Profilin from a nematode offers a binder a chemically mixed surface. At this site, greasy and aromatic side chains on neighboring helices lie beside asparagines, serines, a few charges and exposed backbone. The problem is to cover the nonpolar parts while leaving the polar groups with partners as good as the water they give up.

The target sequence: MSWNDIISNNLVGSGNVSKAAILGFDGSVWAKSDNFNVSVEEAVAAGKCFTQLDALLGTGLRLEGQKYLVLNADEDRIIGKQGASGFFIYKTSKAVIISIYEQGLQPEMCSKTTGALADYFKSIGY

The starting design, a three-helix minibinder of 73 residues: SKSPDEALEEFLEIVDEAMKKFSAEELEKQLERLKKALAEAEGGPPFMKKFLKALLEIVKRRLKEAREKEKKQ

Backbone model:
């Protein structure tokens, strides 16, 4: 089973998340939903984002060519927004889980769903 | 510090709640997706098969409920 099936089938399939990816801390793409067009440079920046918390609030993050303002960043979770869309990035033991919500989805449910998956990954060593 | 079973159950509860609003047609699509994923998981790590089986049971239950509700309408 590839990591793509986990993201495609469970985060996006939940109806609370529009796009998702799992990235190693070096930016390697472990999994992404088919509709998430993250570039190599964007994946590297997102994978390293928890090492750059102080800077992120000023620099933001670019995903799919769009710059998101970082609204909040702590050691467990980073929150960004661009118009009616936003992202959540949760850290696990070995990776980061990224979710995107778009207009029509609830940010709180996107965050809750992503965080619960991150907790599960941490509980099993990932 | 939650056990793997507790963490999995919390995730599954969130998914289950979200699927209350799915139509029978939407749930049928999820069922086919999960059956395919489970078949492809046979060579993968044990947690993947456990994870997918648990999701499959949620979808099966919700599909039965959705079909019964739509039949009465």
């Amino acid at each position: 089973m590839s990591w793509n099936d986990i993201i495609s089938n469970n985060l996006v399939g939940s109806g609370n998340v529009s796009k998702a990816a799992i990235l190693g801390f070096d930016g390697s793409v472990w999994a992404k939903s088919d509709n998430f067009n993250v570039s190599v440079e964007e994946a590297v920046a997102a994978g390293k984002c928890f090492t750059q918390l102080d800077a992120l609030l000023g620099t933001g993050l670019r995903l799919e060519g769009q710059k998101y303002l970082v609204l909040n960043a702590d050691e467990d979770r980073i929150i960004g927004k661009q118009g009616a869309s936003g992202f959540f990035i949760y850290k696990t033991s070995k990776a980061v889980i990224i979710s995107i919500y778009e207009q029509g989805l609830q940010p709180e449910m996107c965050s809750k769903t992503t965080g619960a998956l991150a907790d599960y990954f941490k509980s099993i060593g990932y | 510090s939650k056990s793997p079973d507790e963490a999995l159950e919390e995730f599954l509860e969130i998914v289950d709640e979200a699927m209350k609003k799915f139509s029978a047609e939407e749930l049928e699509k999820q069922l086919e997706r999960l059956k395919k994923a489970l078949a492809e998981a046979e060579g993968g790590p044990p947690f993947m098969k456990k994870f997918l089986k648990a999701l499959l049971e949620i979808v099966k239950r919700r599909l039965k409920e959705a079909r019964e509700k739509e039949k009465k309408q």

All the structures and binding effects described here were computed, and none was measured.

At the start, the binder's first helix laid P4, A7, L8, F11 and I14 along the target helix that carries A116, L117 and Y120. The binder's third helix added F47 and F51 around target Y120, while R33 on its second helix reached target N9. In each round, a script made replacements in the incumbent, the best design up to that point.

Round 1 tried A37L+F47V. Carrying this pair, the binder was predicted to bind far less well than the starting design. Binder F47 had rested among target W3, Y120, I124 and Y126, and valine reached only I124. On the second helix, L37 found a new contact with target I6. Stripping a ring from an aromatic cluster is a plausible cause, though either replacement could have contributed.

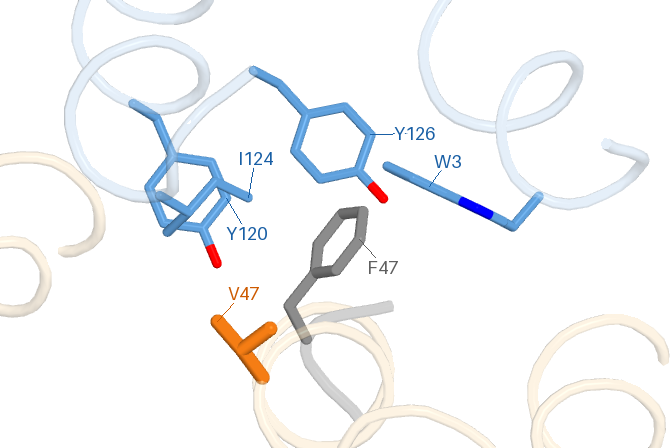
F47V with target W3, Y120, I124 and Y126; close-ups show the old side chain in gray, the new one in orange and target residues in blue. Only one of the repeated predictions is pictured each time, with dashes for its possible hydrogen bonds; a bond that most other predictions lack is treated as absent in the text.

In round 2, M19H was neither a gain nor a loss in predicted binding. The first-helix methionine had only grazed target G13, and histidine settled against target S14, apparently too modest a change to matter.

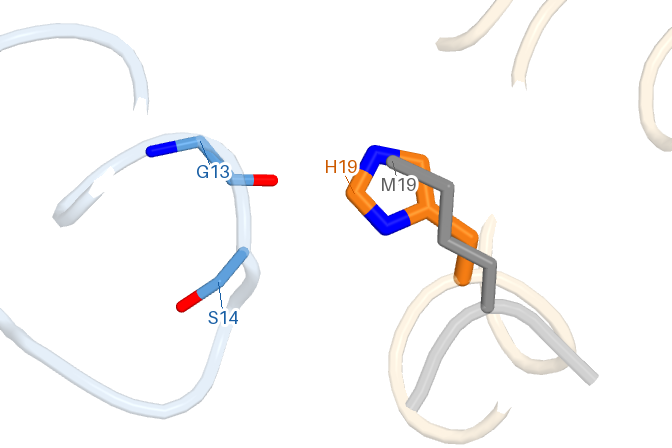
M19H beside target G13 and S14.

For the R33Q variant of round 3, the computed affinity held steady. The arginine had leaned on target N9 and hydrogen-bonded to its backbone, whereas glutamine made no lasting contact. Binder Q30 picked up a hydrogen bond to the backbone of target G13, which may have compensated.

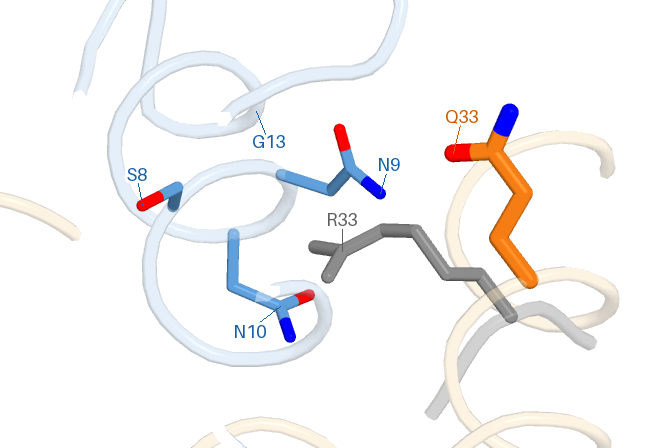
R33Q with target S8, N9, N10 and G13.

Round 4 combined L8Y+R33Q+F47P+L55Q, a set predicted to reduce affinity sharply. The variant could not be placed reliably on the target. Binder L8 had touched target Y120, binder L55 had touched target N10, and F47 had occupied the aromatic cluster. Proline removes that aromatic ring and can disrupt a helix, making it a suspect, but only one of several.

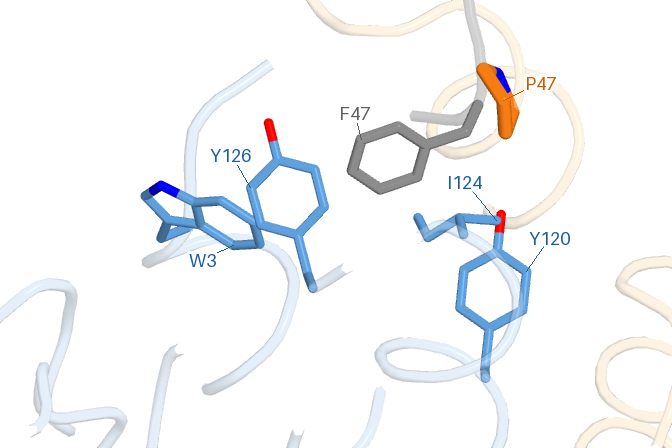
F47P with target W3, Y120, I124 and Y126.

Carrying P4F in round 5, the binder was severely impaired in modelled binding and had no dependable pose. The proline had sat at the start of the first helix, against target S123 and I124. Phenylalanine may be too bulky there, or the helix may benefit from proline's rigidity at its beginning.

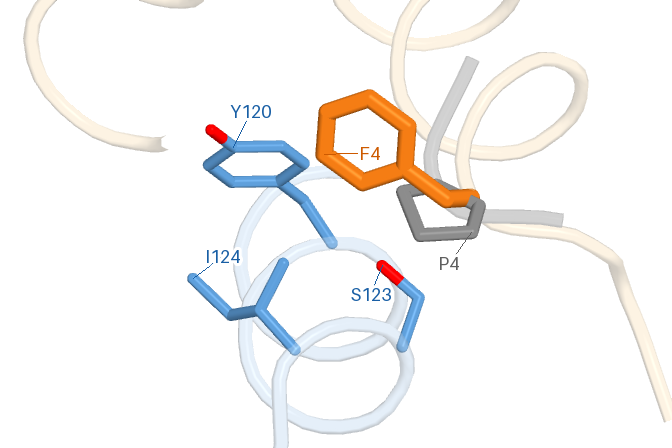
P4F with target Y120, S123 and I124.

Round 6, M19K+F51Q, came out level with the incumbent in predicted binding. Binder F51 gave up its packing on target L117 and Y120, and the glutamine hydrogen-bonded to target N10 instead. Binder K19 and K21 bonded to the backbone of target G13 and G15, respectively, while binder F11 added contacts with target N10 and T113. These gains may have balanced the missing ring.

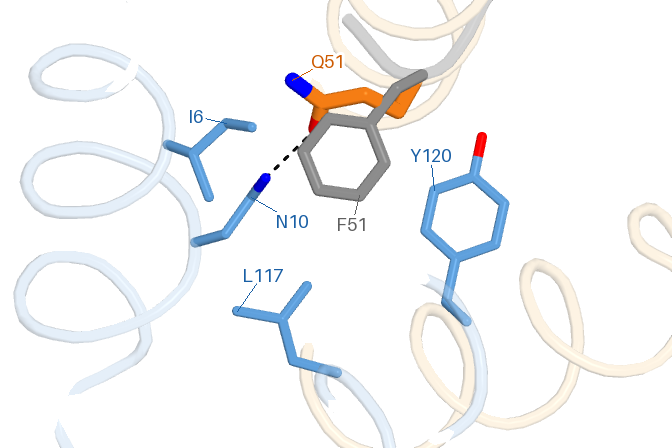
F51Q among target I6, N10, L117 and Y120.

With A7R+F22L in round 7, the predicted affinity improved. Binder A7 had touched only target Y120. Arginine kept that contact, extended to target S123 and formed a salt bridge with target D119, a natural fit for a long hydrocarbon stem with a positive tip. In the loop after the first helix, F22 had rested on target G15, and leucine merely brushed G13. Binder L34 also met target N10. The arginine is the likelier contributor, although it was never tested alone. This pair became the incumbent.

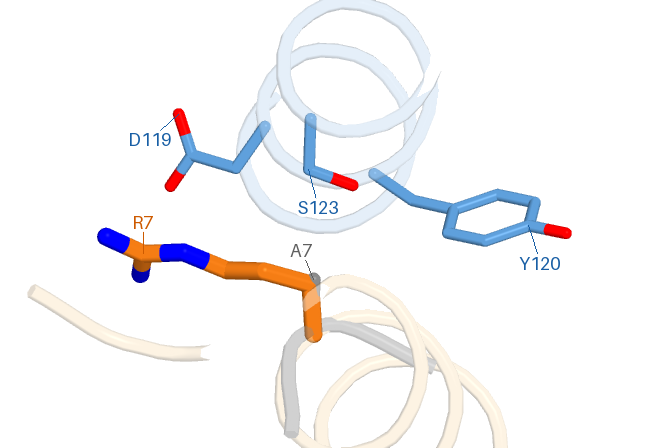
A7R with target D119, Y120 and S123.

Round 8 brought A18G+M19H+L34Q+M48Y, which the prediction marked as affinity-enhancing. Binder A18 had pressed on target S14, while glycine only skimmed the S14 to N16 stretch. Binder H19 hydrogen-bonded to the backbone of target S14, including a backbone-to-backbone bond, and the backbone of binder I14 bonded to target N16. Losing the methyl group may have let the first helix nestle closer.

Elsewhere, binder position 34 moved from target N10 to N9, position 48 traded target W3 and I7 for M1, and binder E17 reached target M109. No single replacement can claim the gain, and all four were carried forward.

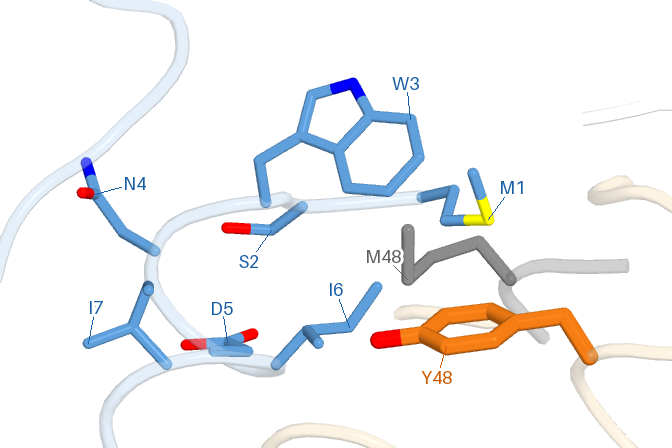
M48Y beside target M1 through I7.

Carrying K21R+R33W+E40V+F47W in round 9, the binder was essentially unchanged in predicted binding. Binder R21 preserved the hydrogen bond to the backbone of target G15. W33 exchanged a hydrogen bond with target N9 for packing on target I6, N9 and N10, and V40 removed a negative charge near target D5. Binder W47 stayed in the aromatic cluster, reaching target W3 and I7 in place of M1. Binder Q30 lost its hold on target N9, so gains and losses may have cancelled.

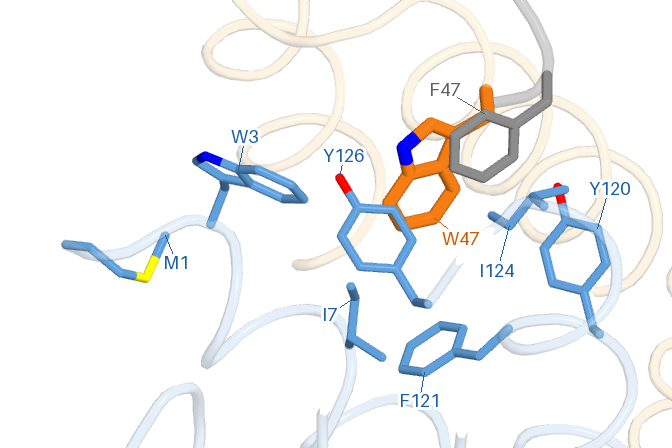
F47W with target M1, W3, I7, Y120, F121, I124 and Y126.

In round 10, R7K+F11Y+R33Q+F51Y was neither a step forward nor a step back in computed binding. Binder K7 lay along target D119, Y120 and S123 without the salt bridge, and Q33 let go of target N9. Binder Y11 still covered target A116 and L117, while Y51 left target L117 and Y120 to touch I7 and hydrogen-bond to N10. Tyrosine thus seemed acceptable at both positions, at least in this company.

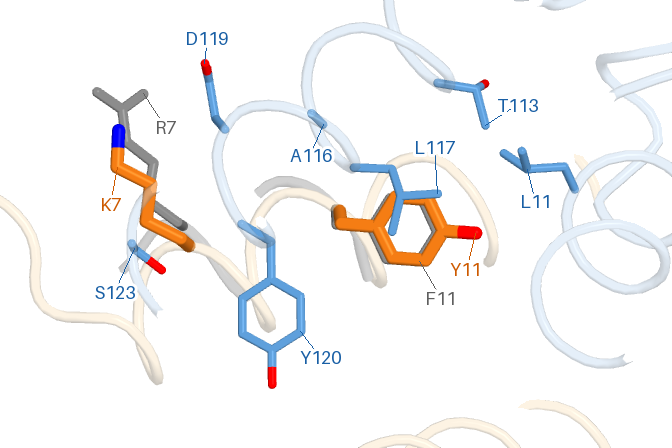
F11Y and R7K with target residues including A116, L117, D119 and Y120.

For H19M+A54G in round 11, the modelled affinity stayed about the same. Methionine lost one hydrogen bond to target S14 but retained the packing and the backbone-to-backbone bond, which needs no particular side chain. Binder position 54 had no steady target contact either way. Together with round 2, this suggested that histidine itself added little.

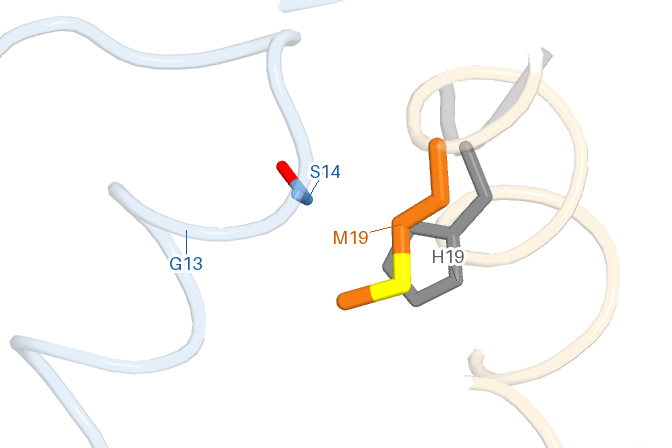
H19M beside target G13 and S14.

Round 12 tested F11N, predicted to be strongly affinity-reducing. No trustworthy pose emerged. In the middle of the first helix, the phenylalanine had covered target N10, A116 and L117. Asparagine is shorter, polar and less suited to a helix. Given the earlier tolerance of tyrosine, a large ring over this nonpolar patch is probably what mattered.

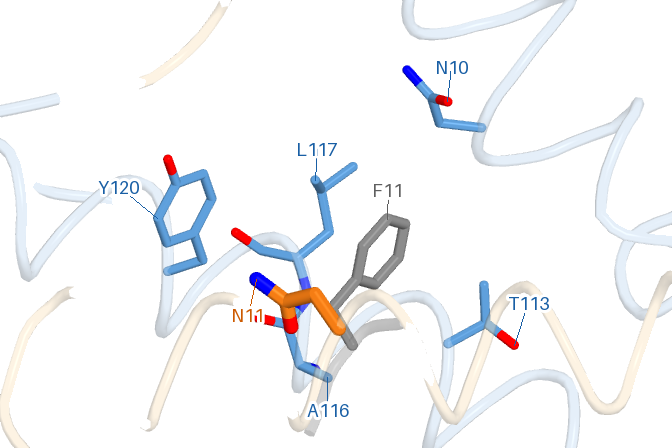
F11N laid onto the earlier design's pose, with target N10, T113, A116, L117 and Y120.

Carrying V15S+G18Y+F47V+F51T in round 13, the binder was expected to bind far more weakly, and its placement was unresolved. Binder V15 and G18 had lain lightly against the region around target S14, where tyrosine might not fit. Both third-helix rings beside target Y120 also gave way to small branched side chains. Crowding in one place and lost packing in another could each explain the result.

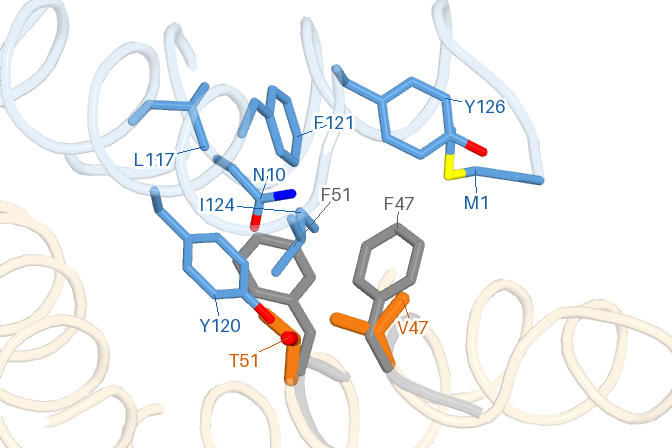
F47V and F51T laid onto the earlier design's pose, with target residues including L117, Y120, I124 and Y126.

In round 14, E40Q+Y48K was a long step backward in predicted binding. Glutamine removed the like charge near target D5, which should have been harmless or helpful. Binder Y48 had packed on target M1, and lysine scarcely reached target W3. The pose shifted, breaking the contacts of binder I14 with target N16 and binder E17 with target M109. Since E40V had been tolerated in round 9, suspicion falls more on putting a charge in this greasy corner.

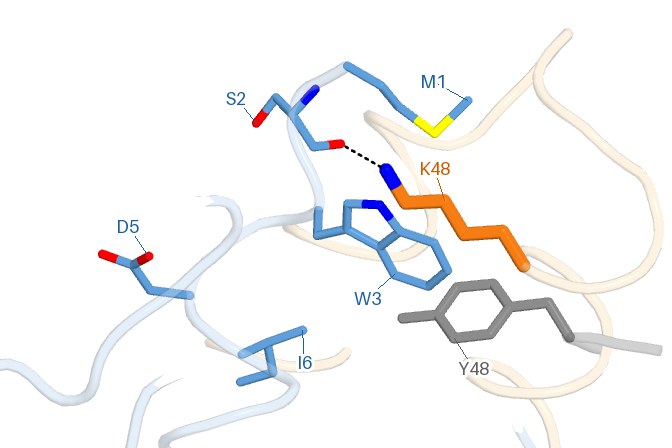
Y48K with target M1, S2, W3, D5 and I6.

For A37I in round 15, the computed affinity declined. The second-helix alanine had just brushed target D5 and N9, and isoleucine packed on target I6. However, binder F11 lost target N10, binder E17 lost target M109, and binder H19 lost a hydrogen bond to target S14. Despite some new contacts, the extra bulk seems to have nudged the binder into a poorer fit, consistent with the round containing A37L.

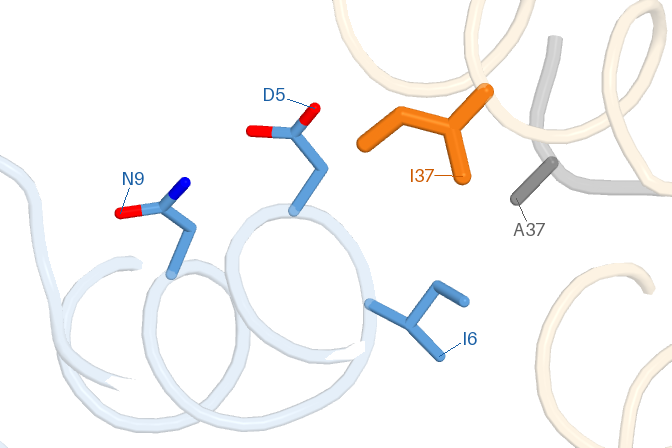
A37I with target D5, I6 and N9.

Round 16 tried F47W alone, and it was predicted to enhance affinity. Tryptophan kept the phenylalanine's contacts with target M1, Y120, I124 and Y126, though not F121. Binder R7 regained target S123, binder V15 settled on target S14, and binder Q34 swapped packing on target N9 for a hydrogen bond to N10. The broader ring may fill the cluster better, though its contacts alone do not explain the gain. Its companions in round 9 had perhaps masked the benefit. This variant became the incumbent.

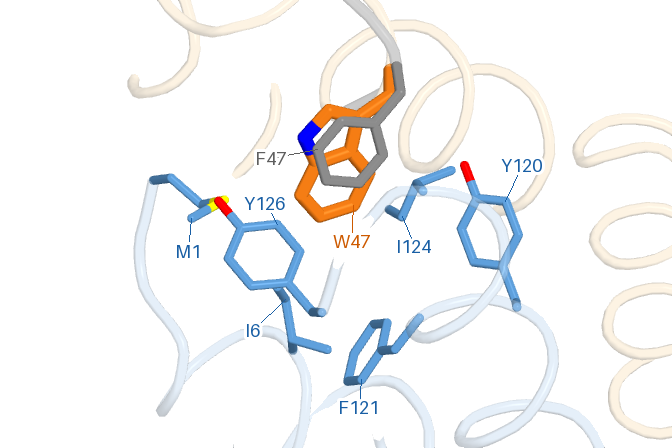
F47W with target M1, I6, Y120, F121, I124 and Y126.

Carrying G18I+Q30E+R33T+F51H in round 17, the binder was badly impaired in predicted binding, with no credible pose. Isoleucine added bulk beside the target's G15 loop. Binder Q30 had hydrogen-bonded to the backbone of target N9, and glutamate cannot donate such a bond. Binder R33 had rested on target N9, and binder F51 on target I6, N10, L117 and Y120. The blame could not be divided.

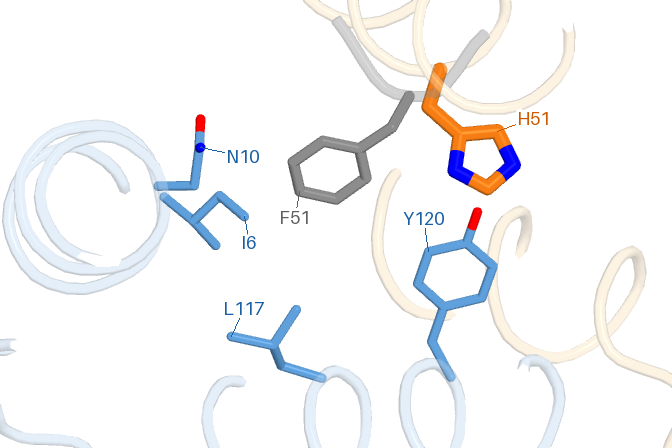
F51H laid onto the earlier design's pose, with target I6, N10, L117 and Y120.

In round 18, K21N+W47F+Y48M+F51H fell far behind the incumbent in modelled binding. Binder N21 lost the hydrogen bond to target G15, and H51 made only glancing contact where phenylalanine had packed. Binder F47 and M48 still met the target's nonpolar surface, but both undid replacements from earlier gains. Several losses probably added up.

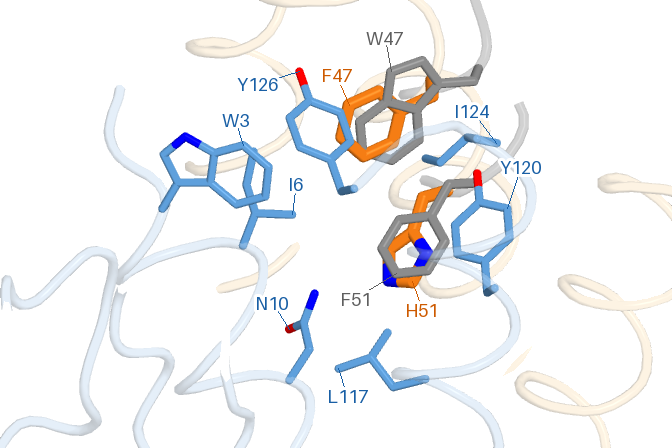
W47F and F51H with target W3, I6, N10, L117, Y120, I124 and Y126.

For F11R+I14Y+L22Y+R33K in round 19, the predicted affinity dropped steeply, and the binder's position became uncertain. Arginine put a charge where binder F11 had covered target A116 and L117, and tyrosine enlarged binder I14, which had fitted against target K112 and T113. Binder L22 had barely met the target, and R33 had proved replaceable, so the first two replacements are the likelier causes.

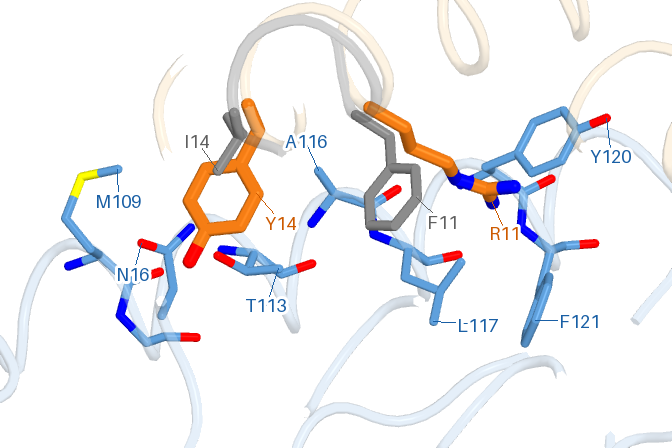
F11R and I14Y laid onto the earlier design's pose, with target residues including N16, T113, A116 and L117.

The best design overall came from round 16. It carried A7R+A18G+M19H+F22L+L34Q+F47W+M48Y, had a confidently modelled interface, and was predicted to bind far better than the start.

Its sequence: SKSPDERLEEFLEIVDEGHKKLSAEELEKQLERQKKALAEAEGGPPWYKKFLKALLEIVKRRLKEAREKEKKQ

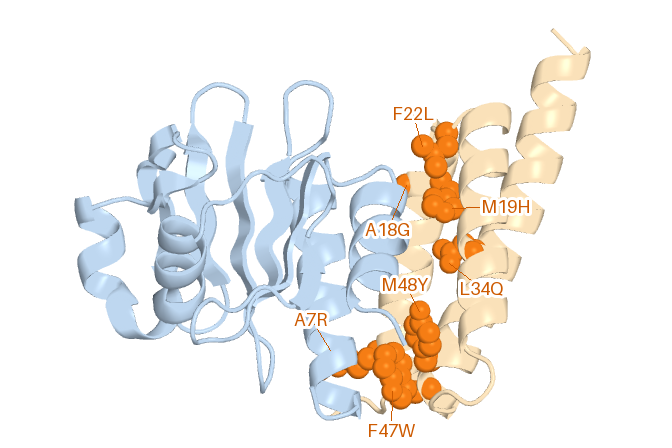
The final complex, with the target in pale blue, the binder in pale orange and side chains that differ from the start as orange spheres.

For this target, the predictions favor an interface built on aromatic rings: phenylalanine or tyrosine at binder position 11, over target A116 and L117, and tryptophan at binder position 47, among target M1, Y120, I124 and Y126. Binder F51 packed well nearby, though glutamine and tyrosine, which bonded to target N10, were tolerated in combinations.

With less certainty, because they arrived in groups, the predictions favor arginine at binder position 7 facing target D119, glycine at 18 against the target's G15 loop, and an uncharged, bulky residue at 48 near target M1. Hydrogen bonds to the target's N9 to N16 stretch completed the interface, while binder positions 19 and 33 accepted varied side chains. The changes to avoid, by these predictions, are a small or charged residue at binder position 11, loss of the ring at 47, and extra bulk at 4, 37 and probably 18.